Interviewer: The target is the transcriptional activator FlhC from Nitrosomonas: MVATRELEKLNLAFDLLNAGLRISFVNEETLIDKRTLRLWWKEKHGRPLSKGRRLNSIQGFIKSYEIAANLSAFISLHKHLYGSDFSIKMLYRIWKEYQLTCGDLDINIAYLSLRDIRRGTVCLSYCNCCKIDFVYDAANRYTSRCPFCKNPVIKN

The starting minibinder is: NALKILLAFLFIFVIYFKYFSKKKRRRFKRFEAYIRKVKLTKEEKEEIKKKIKRYIAEYEHDKKYKELVKFLRKLIKILDE

Backbone model:
Amino acid sequence: MVATRELEKLNLAFDLLNAGLRISFVNEETLIDKRTLRLWWKEKHGRPLSKGRRLNSIQGFIKSYEIAANLSAFISLHKHLYGSDFSIKMLYRIWKEYQLTCGDLDINIAYLSLRDIRRGTVCLSYCNCCKIDFVYDAANRYTSRCPFCKNPVIKN
Amino acid sequence: NALKILLAFLFIFVIYFKYFSKKKRRRFKRFEAYIRKVKLTKEEKEEIKKKIKRYIAEYEHDKKYKELVKFLRKLIKILDE
């Protein structure tokens, strides 16, 4: 019982690491200690887990309308399928499906966006033209309006 | 469940076509491969075809969307296989 649950958790952690999710996020979501994750990775692959780039916020990643659109589409898919529910398993499943159908998306950006929406540090706005939610921040060039049609946020 | 996911991805696919011209061919190939692999009941196939036909009707008179309409008709043929 316990051994089976632990094996499933470890397998999920490795799937997340292979997808490129930062080890700190994997640690937070699986509660598997970083040292253990690094040791198992090295033992399994014969090389150390490579360091990823620093991740401060999703705004540092949003450097084009295409990236903003990808992120907004991913968030919209998650909201449509799961509402406000979150688990790292749900994120991984949707991210895989997104990769198969829509194209490439950095799983760290996907993770951070959903986390920050839950925390209330990232806002969503709605585009009436496209009928889609999008990440909104008036200070960012690529998130101050709908990333698809590029219409500004409509205010009454 | 598989139908709900496919409908959501169809919606996103159409939006991407409308507003992003790059990687269009790659997105067509990815979506085609996905729909061939997804397992749908006869009822689910009819529902997705119904949605695809609504998109075709929306865009078929606009030359700008000629490629999109052609691809959507291809998807219907694949679902009929």

Designer: All structures and effects here come from comparing computed predictions, not from measurement.

Interviewer: Does binding survive Tyr16→Glu and Phe20→Trp in the binder?

Designer: No, it is predicted to weaken sharply, with no reliable docking. Tyr16 originally hydrogen-bonds to target Asn70 and Tyr98, while Phe20 lies against Tyr65, Glu66, Ala69 and Phe148. Burying a charge or a larger ring there may be costly.

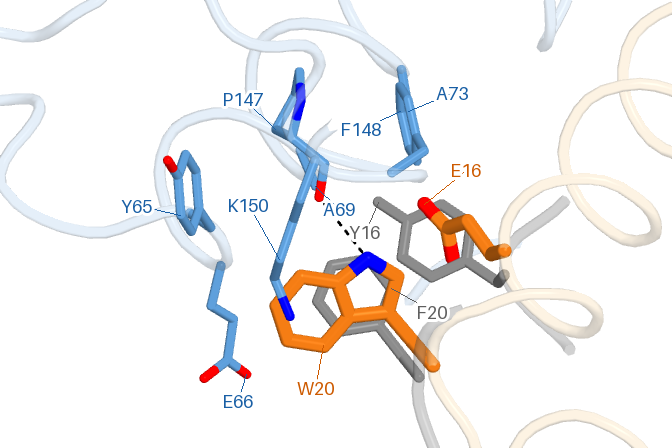
Tyr16→Glu and Phe20→Trp near target Glu66, Ala69 and Phe148, with old side chains gray, new ones orange and the target blue. Only one of the repeated predictions is pictured each time, with dashes for its possible hydrogen bonds; the description keeps to bonds found in a majority of the models.

Interviewer: With Phe11→Leu, Ile12→Asp and Tyr34→Gln, would the complex be more or less stable?

Designer: Far less stable in the prediction, which finds no trustworthy placement. Ile12 sits against target Ala73, Leu77 and Cys102, a greasy patch that probably suits aspartate poorly. Phe11's contact with Ile132 and Tyr34's hydrogen bond to Glu97 are also at stake.

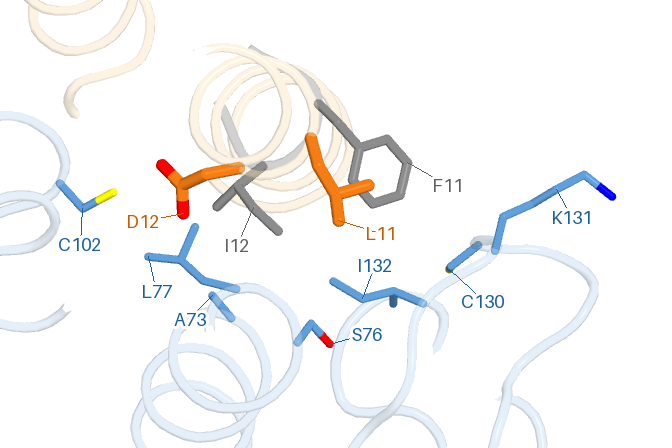
Ile12→Asp and Phe11→Leu near target Ala73, Leu77 and Ile132.

Interviewer: What would you anticipate from Tyr19→Ala and Phe31→Met?

Designer: A predicted improvement, making this the baseline. Ala19 keeps target Phe148 but gives up Cys130 and Cys149, and position 31 hardly engages either way. Binder Tyr16 gains a hydrogen bond to Ala69's backbone, perhaps because the helix seats better.

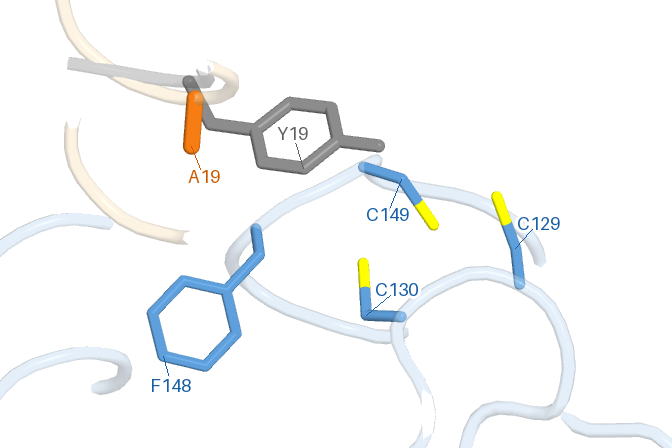
Tyr19→Ala near target Cys130, Phe148 and Cys149.

Interviewer: Is the mutant with Ile15→Phe, Tyr16→Met and Phe20→Leu predicted to bind more strongly?

Designer: No, far more weakly, without a dependable pose. All three original residues touch target Phe148, so that whole patch changes at once, and methionine cannot replace Tyr16's side-chain hydrogen bond to Asn70.

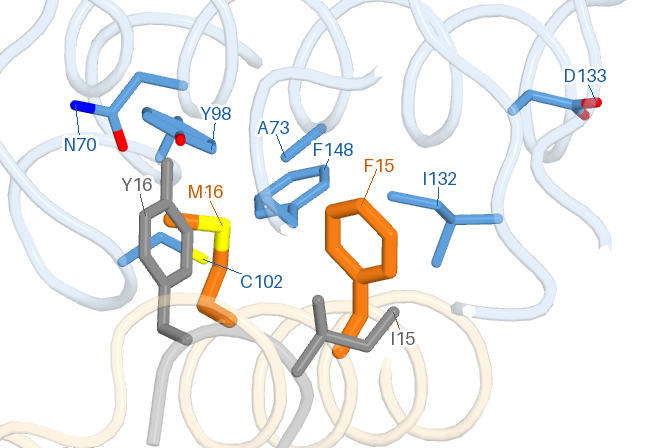
Tyr16→Met and Ile15→Phe near target Asn70, Ile132 and Phe148.

Interviewer: If the baseline acquires Phe9→Tyr, Phe11→Trp and Ile12→Val, which way does binding move?

Designer: Downward, the prediction says, and the binder shifts. Position 9 loses target Tyr98, Thr101 and Cys102, and Trp11 leaves Lys131 and Ile132 for Ser76 and His80. Val12 keeps Ala73 and Leu77, so the larger aromatics seem likelier causes.

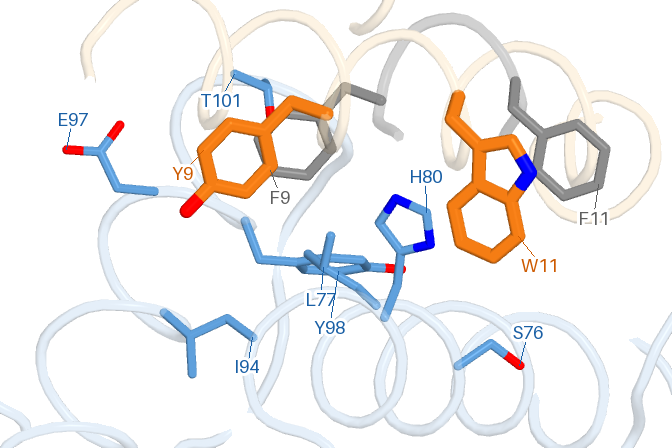
Phe9→Tyr and Phe11→Trp near target Ser76, His80 and Glu97.

Interviewer: Is Phe9→Leu with Ile12→Val worth pursuing?

Designer: Yes, predicted binding is better, and it becomes the baseline. Leu9 retains only target Leu77 and Glu97, and Val12 holds Ala73 and Leu77. Binder Ala8 now reaches Leu81, and Arg26 pairs with Asp104. Smaller hydrophobic side chains may fit these target helices more comfortably.

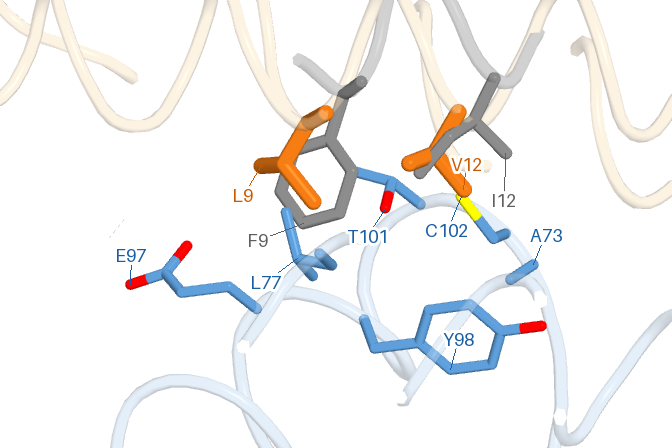
Phe9→Leu and Ile12→Val near target Ala73, Leu77 and Glu97.

Interviewer: Does binding survive Phe13→Tyr and Tyr16→Met intact?

Designer: Yes, it is predicted to be about the same, so the baseline stays. Position 13 still only grazes the target. Met16 keeps Asn70 and trades Ala69 for Ala73 and Cys102, suggesting that a ring is optional here.

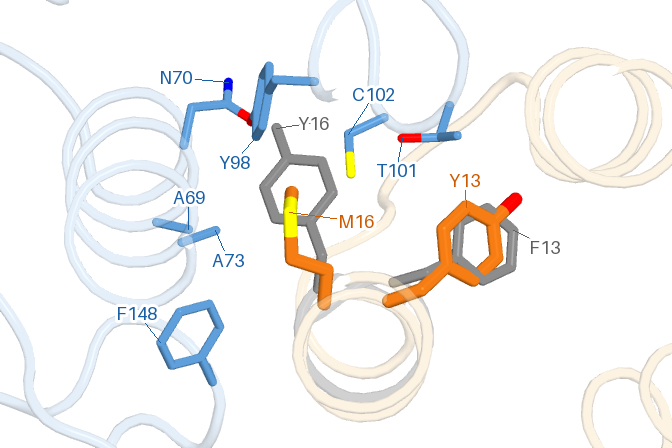
Tyr16→Met and Phe13→Tyr near target Asn70, Ala73 and Cys102.

Interviewer: Would Leu9→Trp, Ala19→Leu and Tyr34→Arg make the complex more or less stable?

Designer: Much less stable, as modelled. Trp9 adds target Tyr98, Thr101 and Cys102, and Arg34 forms a salt bridge with Glu97. But Leu19 leaves Phe148 for Ala69, and position 34 loses Leu100. The extra bulk may unseat the binder.

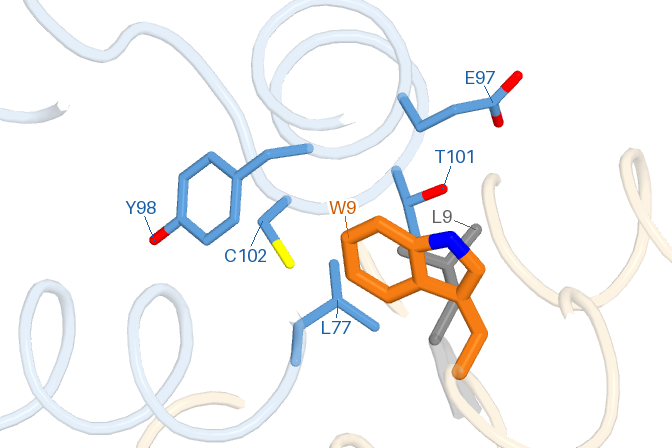
Leu9→Trp near target Leu77, Tyr98 and Thr101.

Interviewer: What do you expect from Ile15→Ala and Phe20→Asn?

Designer: A computed improvement, and both carry forward. Ala15 keeps target Ile132 while releasing Cys130 and Phe148, and binder Tyr16 picks up Phe148 and Ala73. Asn20 hydrogen-bonds to Glu66, plausibly a better partner for that acid than phenylalanine.

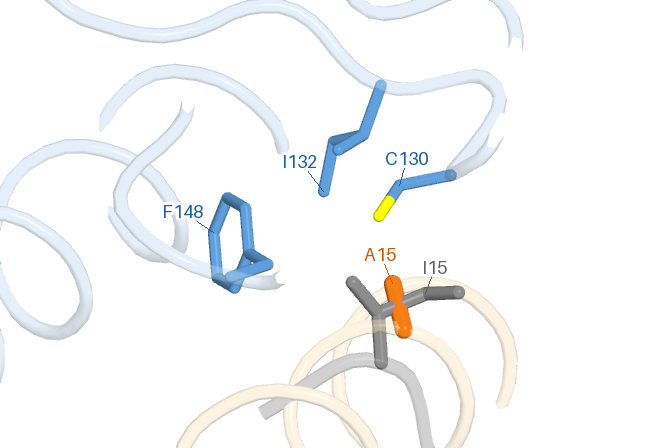
Ile15→Ala near target Cys130, Ile132 and Phe148.

Interviewer: Is the Ile5→Arg, Lys18→Gln and Arg30→Met mutant predicted to bind more strongly?

Designer: No, much more weakly. Arg5 pairs with target Glu97 but sits close to Arg93, which may repel it. Gln18 loses the hydrogen bond to Cys129's backbone, and Met30 forfeits both the Asp104 salt bridge and the bond to Gln99's backbone.

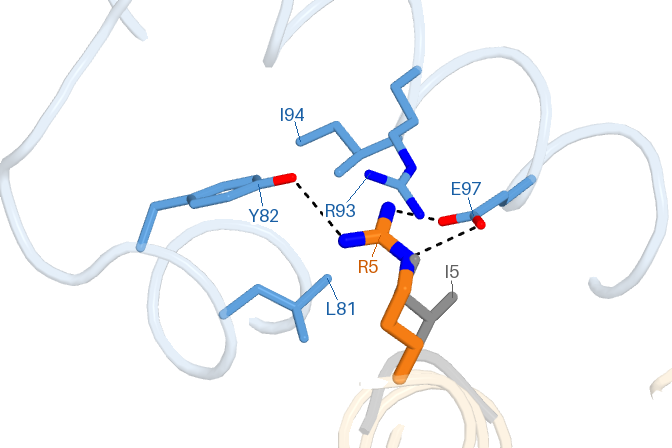
Ile5→Arg near target Leu81, Arg93 and Glu97.

Interviewer: Suppose the baseline takes Val12→Met, Lys18→Pro and Ala19→Phe. Where does binding go?

Designer: Down, in the prediction. Met12 reaches target Tyr98, but positions 18 and 19 lose their hold on Cys129, Cys130 and Phe148. Proline lacks a backbone amide hydrogen and may disturb the helix.

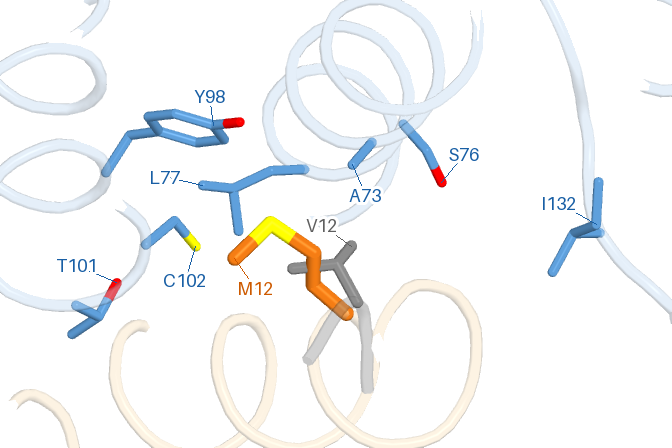
Val12→Met near target Ala73, Leu77 and Tyr98.

Interviewer: Are Lys4→Pro, Phe11→Tyr and Ala15→Gly worth pursuing?

Designer: Not for binding, which is predicted to be essentially unchanged, so they are left behind. Position 4 remains marginal, Tyr11 keeps target His80 but loses Ile132, and Gly15 only brushes Ile132. The contacts don't explain why these losses cost so little.

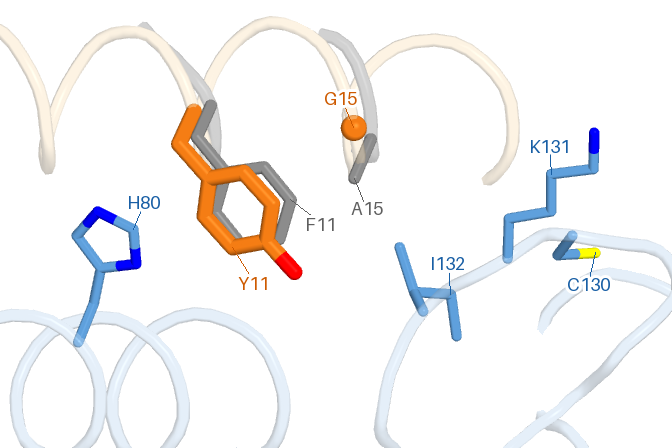
Phe11→Tyr and Ala15→Gly near target His80 and Ile132.

Interviewer: Does binding withstand Ile5→Leu, Leu9→Tyr and Lys18→Val?

Designer: No, predicted binding falls steeply, and no convincing complex emerges. Tyrosine may crowd Leu9's spot against target Leu77, Glu97 and Thr101, and valine cannot supply lysine's side-chain hydrogen bond. Ile5's contacts with Leu81 and Glu97 could suffer too.

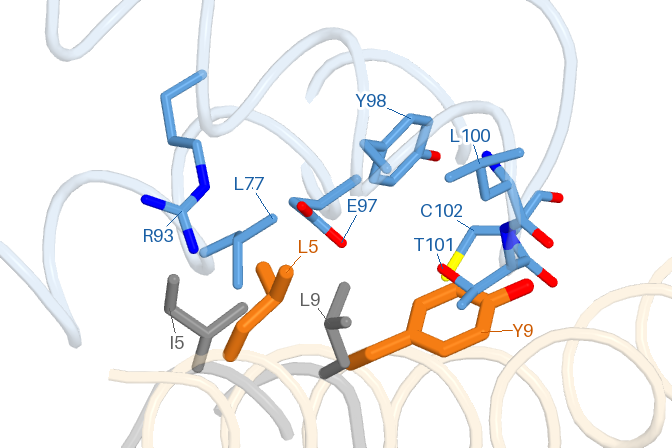
Leu9→Tyr and Ile5→Leu, overlaid on the baseline's pose, near target Leu77, Arg93 and Glu97.

Interviewer: Is the complex more or less stable with Phe11→Asp and Tyr16→Thr?

Designer: Less stable, by the prediction. Asp11 lets go of target His80 and Ile132, and Thr16 merely skims Ala69, Ala73 and Phe148. Both are probably too short and polar to cover these surfaces.

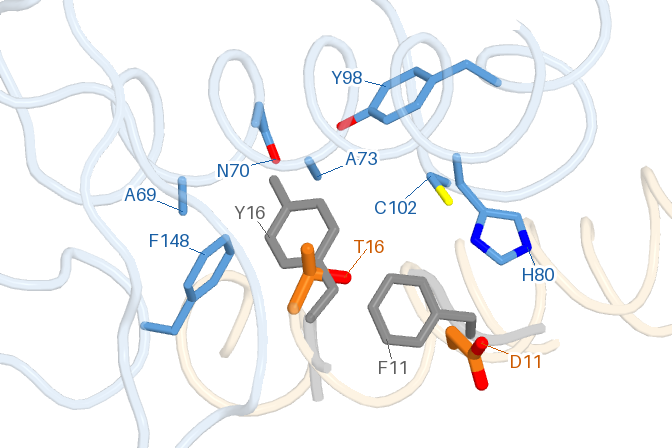
Tyr16→Thr and Phe11→Asp near target Ala73, His80 and Phe148.

Interviewer: What would you anticipate from Ala8→Leu and Arg27→Lys?

Designer: A large predicted decline. Leu8 adds target Leu77 to His80 and Leu81, and Lys27 gains a salt bridge with Glu66. Yet binder Ile5 loses Leu81 and Glu97, and Tyr16 loses Ala73, so leucine may be propping the helix away.

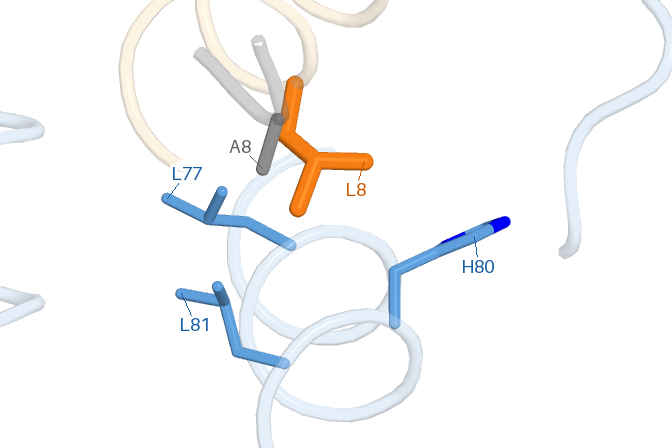
Ala8→Leu near target Leu77, His80 and Leu81.

Interviewer: Is the Ile5→Thr, Tyr16→Leu and Arg25→Glu mutant predicted to bind more strongly?

Designer: Yes, it appears to, and it becomes the baseline. Thr5 gives up target Leu81 but hydrogen-bonds to Arg93. Leu16 drops Asn70 and Phe148, and nestles against Ala69, Ala73, Tyr98 and Cys102, a largely nonpolar pocket. Position 25 makes no lasting contact either way. No single edit can be credited.

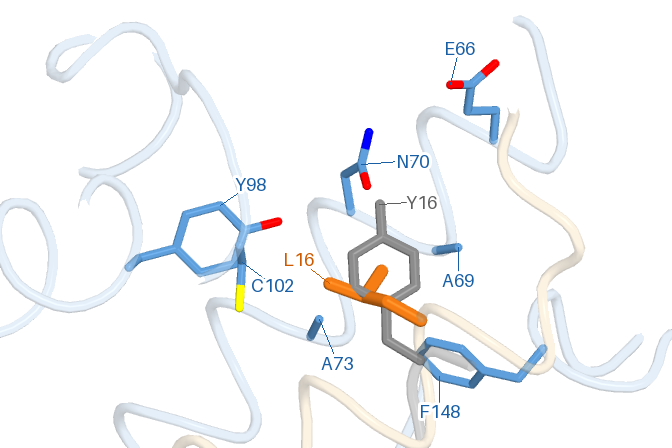
Tyr16→Leu near target Ala69, Ala73, Tyr98 and Cys102.

Interviewer: Which design is best overall?

Designer: That last mutant, predicted to bind far better than the start, with a confidently modelled interface. It carries Ile5→Thr, Phe9→Leu, Ile12→Val, Ile15→Ala, Tyr16→Leu, Tyr19→Ala, Phe20→Asn, Arg25→Glu and Phe31→Met.

Its sequence is: NALKTLLALLFVFVALFKANSKKKERRFKRMEAYIRKVKLTKEEKEEIKKKIKRYIAEYEHDKKYKELVKFLRKLIKILDE

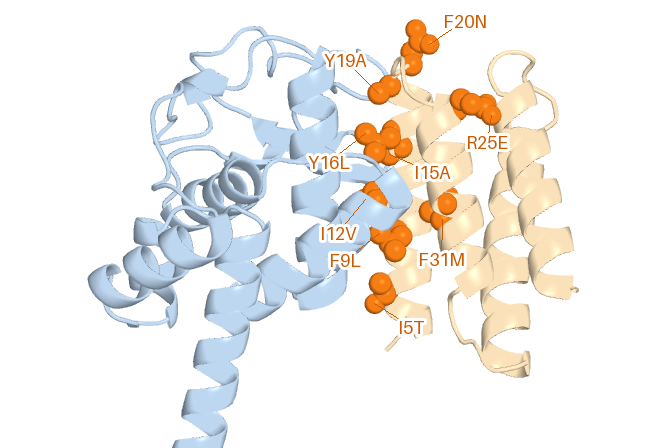
The final complex, with the target pale blue, the binder pale orange and side chains that differ from the start as orange spheres.

Interviewer: What does this target want from a binder?

Designer: The predictions favor a first helix with modest hydrophobic side chains: Leu9, Val12 and Leu16 against the target surface around Ala73, Leu77 and Tyr98. They favor alanine at 8, facing Leu81, and at 15 and 19, facing Phe148. Phe11 covers His80 and Ile132, and Lys18 rests on Cys130.

Polar partners suit the edges: Thr5 for target Arg93 and, on the second helix, Arg26 and Arg30 for Asp104 and Tyr34 for Glu97.

The edits came in groups, so individual blame is uncertain. Still, the predictions argue against acids at 11, 12 or 16, arginine at 5, proline at 18, tyrosine or tryptophan at 9, and added bulk at 8 or 19.